# Mutating a nanobody against a TonB C-terminal domain-containing protein

The surface this nanobody covers combines an isoleucine-rich strand, the loop that follows it, and helices bearing both hydrophobic and charged side chains. It belongs to a TonB C-terminal domain-containing protein from Rhodocytophaga rosea, and the sequence shown may be just one domain.

Target: MHSYDYRQERQWIGIIIRIIDGEGIYNQFKNKQNDLYVELMDTARKEVNALDPEYIYATPQKWVFSKNEIFISVKFYLEDKG

Starting nanobody: QVQLVETGGGLVQAGGSLRLSCATSGFTFSFLTMGWYRQAPGKERELVASINNDGSGKYADSVKGRFTISRDNAKNTISLEMNSLKPDDTAVYYCNIGGFIINGRQNWGQGTQVTVSS

A model of the two together, with the target as the first chain:
């Protein structure tokens, strides 16, 4: 039996956070949506840290802010992808 | 990481009162809609009460006038004041983030048992 670091096979961990009660949050944040974005990114960072804190390089994939749909998608990498 | 811990359950006589508390961590609490849910044996989990970020609450018809949901954003807690308890209120009670899903899953705690004897 030998030890194997599977991080070489998994370059990133993905986090998607979705707000389901979107109309209320949309109305509250429509003039300050960057504040919501920052809070969701912070939450995503905390979720990845609970899985593996060495995935430190965040690369946002998508940010959607509308009455029907609010979500963030971000990938966290072991290496800086710029 | 998102965590939810329910406390305050117990055994109480019909007509009695209990106050449940939910400690939350791992997310910014103040802007989210939060809820209390319950699940009796053999039944589906049901929403009992929800509270939005401005502090306004909504309630299931079966608990209106008897239960009050509240939140303390400084302490990251939600509470459920339960009065005039009935045997039909017997269940495990859970708090959860009503409008917030991470990677397709809701975040549930272990819950707190409420047992109302006749």
């Amino acid at each position: 039996m030998h030890s194997y670091d599977y991080r070489q096979e998994r370059q990133w961990i993905g986090i998607i956070i979705r707000i389901i009660d979107g109309e209320g949050i949309y109305n509250q944040f429509k003039n300050k949506q960057n504040d919501l974005y920052v809070e969701l990114m912070d939450t995503a960072r905390k979720e990845v840290n609970a899985l593996d804190p060495e995935y430190i390089y965040a690369t946002p994939q998508k940010w959607v802010f509308s009455k029907n749909e609010i979500f963030i998608s971000v990938k966290f990498y072991l290496e800086d992808k710029g | 990481q998102v965590q939810l811990v329910e406390t305050g359950g117990g055994l109480v006589q019909a007509g009695g009162s209990l106050r449940l508390s939910c400690a939350t961590s791992g997310f910014t609490f103040s802007f989210l809609t939060m809820g209390w849910y319950r699940q009796a044996p053999g039944k589906e989990r049901e929403l009992v009460a929800s509270i939005n970020n401005d502090g306004s609450g909504k309630y299931a018809d079966s608990v209106k006038g008897r239960f009050t949901i509240s939140r303390d954003n400084a302490k990251n807690t939600i509470s459920l004041e339960m009065n005039s308890l009935k045997p039909d209120d017997t269940a495990v009670y859970y708090c959860n983030i009503g409008g917030f899903i991470i990677n397709g899953r809701q975040n549930w705690g272990q819950g707190t048992q409420v047992t109302v004897s006749s």

The structures and outcomes here are computed predictions, plausible but never verified by measurement. Numbering runs sequentially along each chain rather than by an antibody scheme. Each step mutates the nanobody and compares it with the current lead, initially the starting design.

## Step 1: Ile102→Leu + Asn103→Tyr

In CDR3, Ile102 rests against the target's Ile17 and Glu47, while Asn103 hydrogen-bonds to the backbone of target Gly14 and Ile16. Should we expect these mutations to improve the binder?

No, expect a steep decline. The model finds no reliable placement for the variant. Leucine branches differently, and tyrosine cannot copy asparagine's compact amide, so either could be responsible.

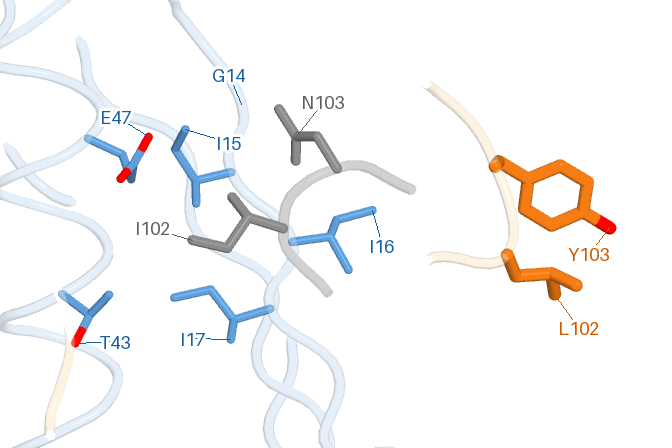
Ile102→Leu + Asn103→Tyr laid onto the earlier pose, with old side chains gray, new ones orange, and target residues, including Gly14, Ile16, Ile17 and Glu47, blue. These views use one predicted model apiece and draw its polar contacts as dashes; the discussion ignores those that don't recur across predictions.

## Step 2: Phe100→Tyr + Asn103→Pro

Phe100, also in CDR3, lies against target Ile17, Leu40 and Thr43, and Asn103 holds the strand. Does this pair give the target a stronger partner?

No, a much weaker one is predicted, with no dependable pose. Tyrosine brings a hydroxyl into mostly nonpolar surroundings, and proline lacks the backbone NH used in strand pairing. Both may hurt.

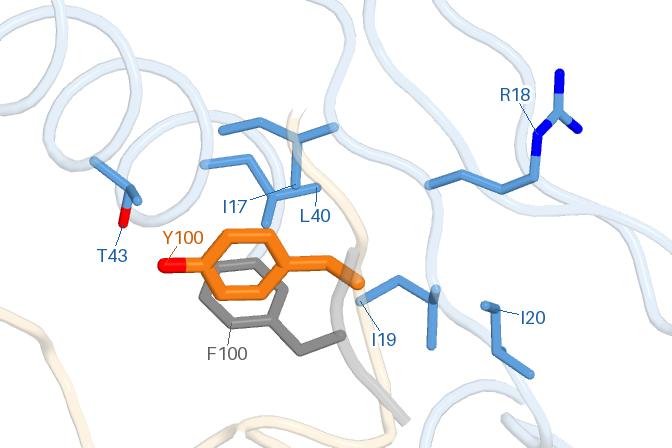
Phe100→Tyr beside target Ile17, Leu40 and Thr43.

## Step 3: Phe31→Tyr

Phe31 in CDR1 sits against the target's helical residues Phe29, Leu36 and Glu39. How would this mutation affect binding?

Negatively, the model predicts, and the pose becomes uncertain. The added hydroxyl may crowd this largely hydrophobic patch or be buried without a partner.

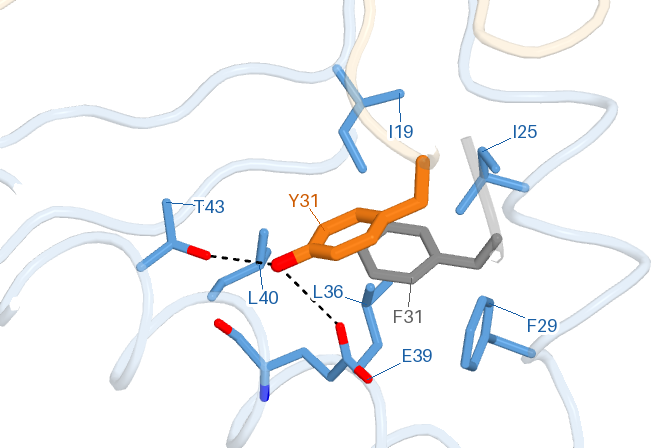
Phe31→Tyr near target Phe29, Leu36 and Glu39.

## Step 4: Ile102→Ser

Ile102 contacts target Ile17 and Glu47. Is serine a gain-of-affinity mutation here?

No, predicted affinity falls sharply, and no convincing complex forms. A small polar side chain probably gives up the hydrophobic cover that isoleucine provides between strand and helix.

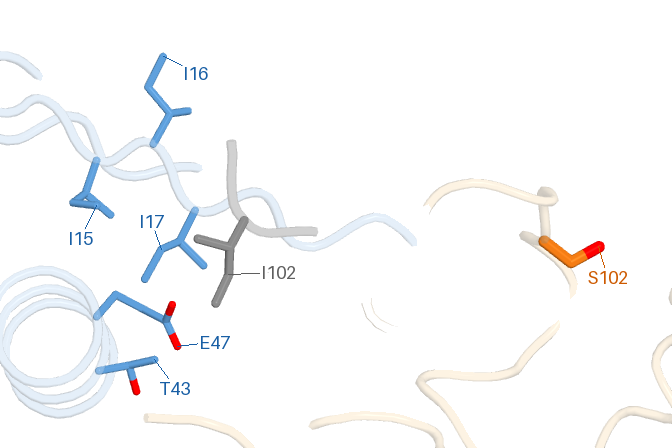
Ile102→Ser laid onto the earlier pose, near target Ile15, Ile17 and Glu47.

## Step 5: Thr33→Lys + Ile102→Tyr

Thr33 in CDR1 hydrogen-bonds to target Asp21, and Ile102 leans on Ile17 and Glu47. Is there any binding benefit from this pair?

None. It is a major predicted liability, and the nanobody has no settled position. Lysine complements aspartate in charge but may be too long, while tyrosine may be too bulky. Their effects cannot be separated.

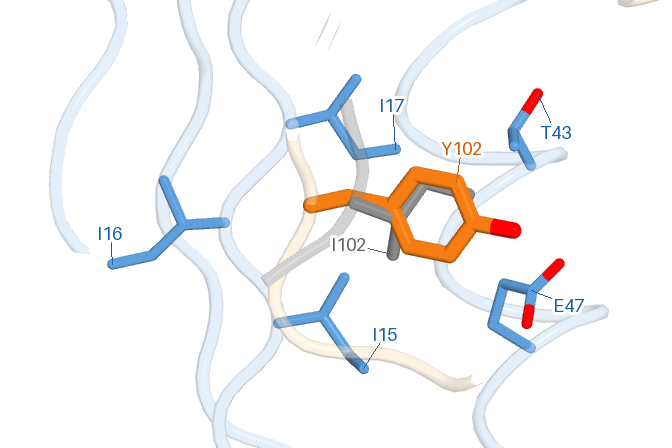
Ile102→Tyr near target Ile15, Ile17 and Glu47.

## Step 6: Asn103→Arg

Asn103 bonds to the target backbone at Gly14 and Ile16. If we introduce arginine, should the binder improve?

No, expect a large decline, with no trustworthy pose. This mutation isolates the position and suggests that a short amide, able to both donate and accept hydrogen bonds, suits the strand better than a long, charged side chain.

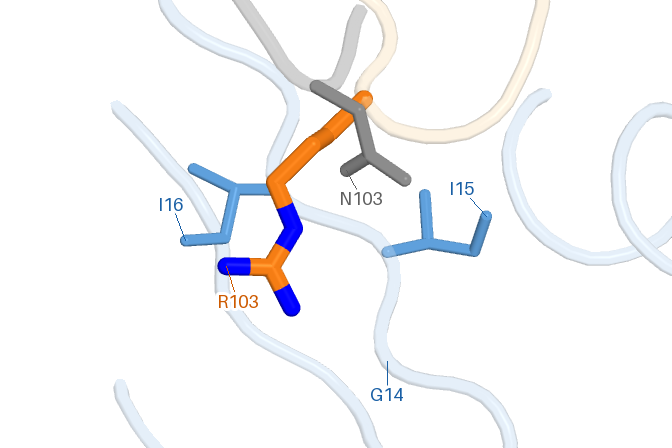
Asn103→Arg beside target Gly14, Ile15 and Ile16.

## Step 7: Ser56→Asn + Asn103→Ser

Ser56 in CDR2 has no consistent target contact, whereas Asn103 grips the strand. Do these mutations make a stronger partner?

No, a weaker one is predicted, and its placement is unreliable. Losing the amide at 103 is the likelier cause, as serine has less reach, though Asn56 may contribute.

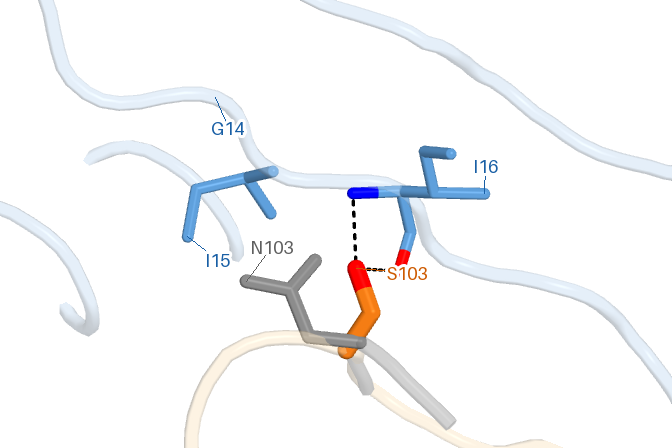
Asn103→Ser beside target Gly14, Ile15 and Ile16.

## Step 8: Phe31→Gly + Gly98→Ile

Phe31 meets target Phe29, Leu36 and Glu39, while Gly98 in CDR3 only grazes Ile20. What is the impact on binding?

Positive, according to the model, and this variant becomes the current lead. Gly31 just brushes target Ile25, Gln28 and Phe29, and Ile98 just brushes Asp21, so the contacts do not explain the gain. Isoleucine may steady CDR3 in an extended shape, but neither mutation is tested alone.

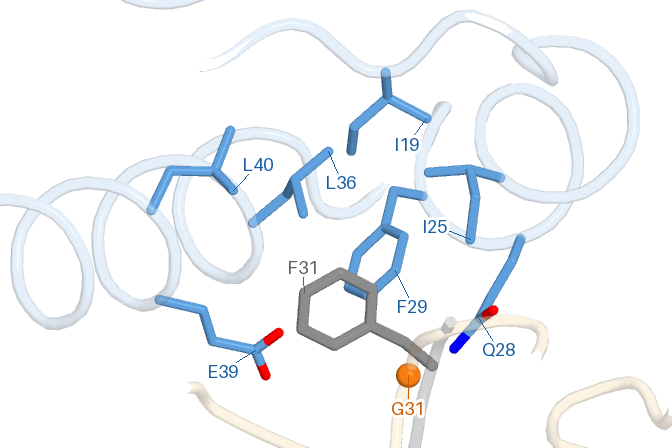
Phe31→Gly near target Ile25, Gln28, Phe29 and Leu36.

## Step 9: Gly31→Phe + Ile101→Thr

Gly31 makes only glancing contacts. Ile101 in CDR3 pairs its backbone with target Arg18 and rests on Ile20. Does this combination gain affinity?

Yes, predicted affinity improves, and both mutations join Ile98 in the current lead. Phe31 nestles against target Ile25, Phe29, Leu36 and Glu39, while Thr101 keeps the backbone bond but drops the Ile20 contact. Elsewhere, nanobody Thr28 gains a hydrogen bond to Glu39, and Phe100 loses its packing with Leu40 and Thr43. Refilling the hydrophobic patch plausibly helps, though threonine may share the credit.

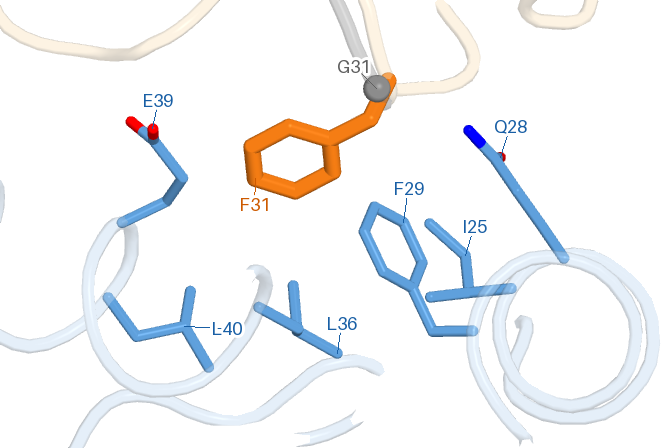
Gly31→Phe among target Ile25, Phe29, Leu36 and Glu39.

## Step 10: Gly99→Val

Gly99 in CDR3 forms a backbone-to-backbone hydrogen bond with target Ile20. Does valine bring any binding benefit?

None. The model predicts a severe liability and cannot place the nanobody with confidence. This close approach probably needs glycine's small size or its backbone freedom.

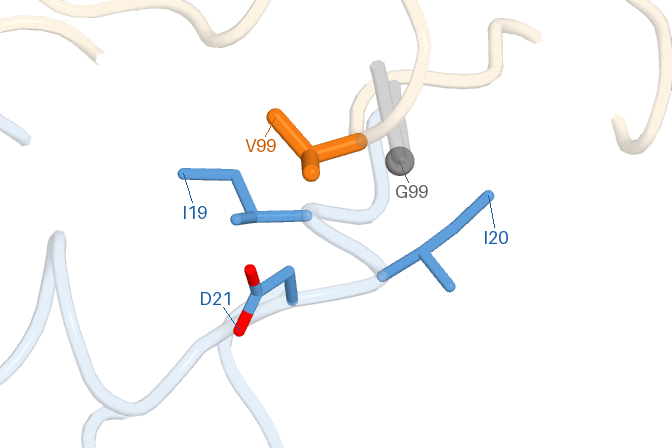
Gly99→Val beside target Ile19, Ile20 and Asp21.

## Step 11: Phe100→Thr + Asn103→Lys

Phe100 now packs against target Ile17, and Asn103 still bonds to Gly14 and Ile16. Should we expect improvement from this pair?

No, expect a heavy decline, with no credible pose. Threonine removes a broad hydrophobic ring, and lysine may misfit much as arginine does. Either could account for the loss.

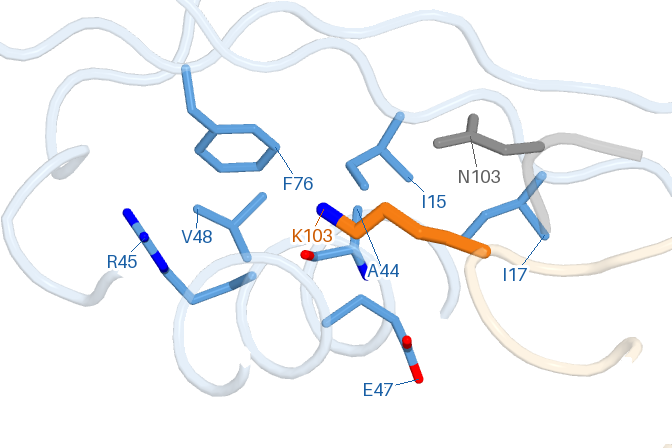
Asn103→Lys laid onto the earlier pose, with target residues including Ile15, Ile17 and Glu47.

## Step 12: Thr28→Ser + Ile98→Trp

Thr28 in CDR1 both hydrogen-bonds to and packs against target Glu39, while Ile98 has no lasting target contact. Is the variant a stronger partner?

No, a weaker one is predicted. Ser28 keeps the hydrogen bond but loses the packing, and Trp98 now lies against target Asp21. The missing methyl group or a large ring beside a charged residue may be the cost.

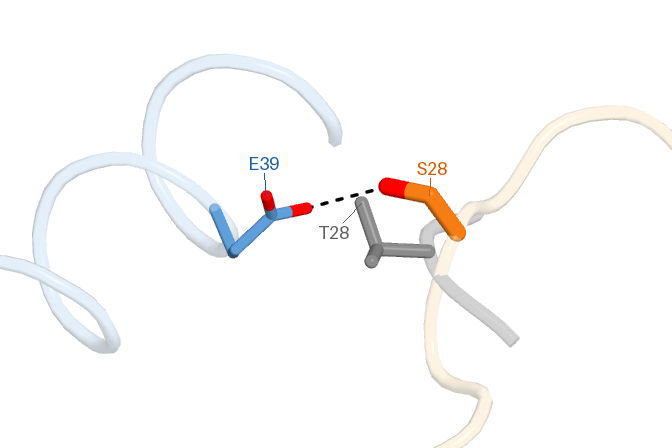
Thr28→Ser beside target Glu39.

## Step 13: Phe27→Ser + Gly99→Tyr

Phe27 in CDR1 lightly touches target Thr43, and Gly99 pairs with the backbone of Ile20. How would these mutations affect binding?

Very negatively, the model predicts, and it gives no firm pose. Tyrosine probably crowds position 99, as valine seems to, but losing Phe27 could also unsettle CDR1.

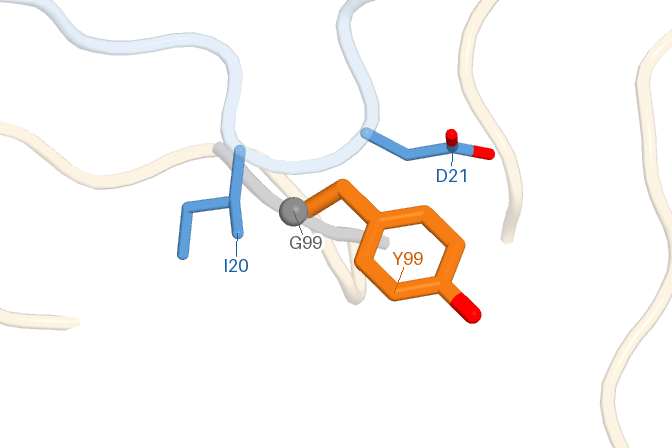
Gly99→Tyr beside target Ile20 and Asp21.

## Step 14: Gly26→Glu

Gly26 in CDR1 skims target Thr43 and Lys46. Is glutamate a gain-of-affinity mutation?

Yes, predicted affinity improves, and Glu26 enters the current lead. It hydrogen-bonds to Lys46 through its backbone. Charge attraction may help, although no salt bridge appears.

The pose also shifts. Nanobody Gln1 trades packing on target Ala50 for a backbone bond to it and packing on Leu51, and Val2 settles against Glu47. The Thr28 bond to Glu39 is lost, as is the Gly99 bond to Ile20. CDR3 now pairs two residues earlier along the target strand, so the gain may reflect the whole rearrangement.

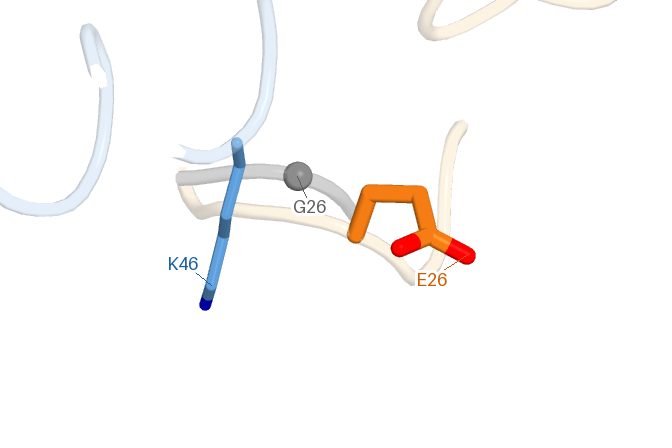
Gly26→Glu beside target Lys46.

## Step 15: Thr101→Ile + Asn103→Ser

Thr101 now pairs with the backbone of target Ile16. Asn103 lies against Arg10 and bonds to Gly14 through both backbone and side chain. Is there any binding benefit here?

None. This pair is a large predicted liability, leaving the pose in doubt. Serine probably cannot replace the amide, and isoleucine at 101 may add to the loss.

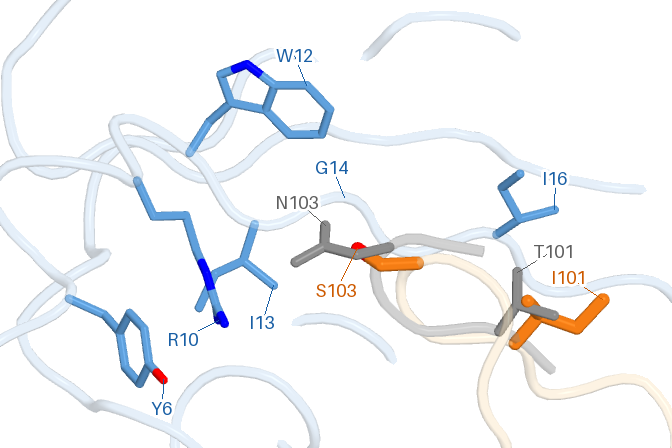
Thr101→Ile + Asn103→Ser near target Arg10, Gly14 and Ile16.

## Step 16: Ile98→His + Thr101→Ile

Ile98 grazes target Arg18 and Ile20, and Thr101 pairs with Ile16. Should these mutations improve the binder?

No, expect a large decline. Both positions keep their contacts, but nanobody Glu26 loses its bond to target Lys46. The local contacts hardly explain so large a drop. Isoleucine at 101 appears in both this variant and the previous one, hinting that the shifted pose prefers threonine.

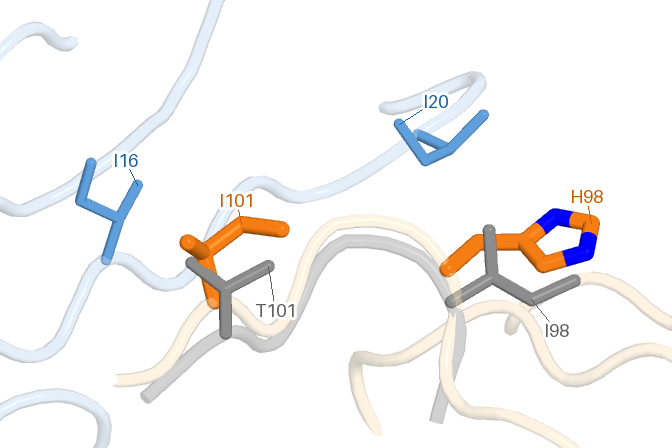
Ile98→His + Thr101→Ile near target Ile16 and Ile20.

## The resulting design

The best design comes from step 14 and carries Gly26→Glu + Gly98→Ile + Ile101→Thr, with Phe31 restored. It is predicted to be far better than the start, and its interface is modelled with confidence.

Final nanobody: QVQLVETGGGLVQAGGSLRLSCATSEFTFSFLTMGWYRQAPGKERELVASINNDGSGKYADSVKGRFTISRDNAKNTISLEMNSLKPDDTAVYYCNIIGFTINGRQNWGQGTQVTVSS

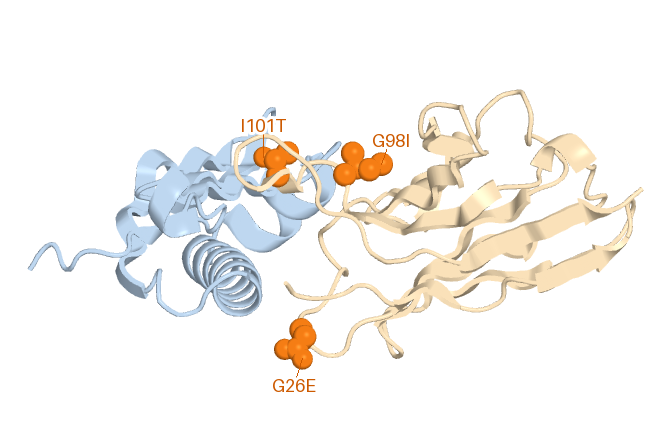
The whole final complex, with the target pale blue, the nanobody pale orange, and side chains that differ from the start as orange spheres.

## What this target wants

The predictions favor a CDR3 that runs along the target strand, with Gly99, Thr101 and Asn103 pairing with the backbones of Arg18, Ile16 and Gly14. Between them, hydrophobic Phe100 and Ile102 both cover target Ile15 and Glu47, with Phe100 also reaching Ile17 and Thr43, and Ile102 reaching Leu51.

On the helices, the model favors the nonpolar ring of Phe31 against target Phe29, Leu36 and Glu39, and glutamate at 26 near Lys46. Isoleucine at 98 and threonine at 101 feature in the best design, though neither is tested alone. Nanobody Lys58 also forms a salt bridge with target Asp21, but is never varied.

The clearest things to avoid, in these predictions, are added bulk at 99, tyrosine at 31, a small polar residue at 102 and a long, charged one at 103. Every variant that replaces Phe100, Ile102 or Asn103 fares worse, although most also carry a second mutation.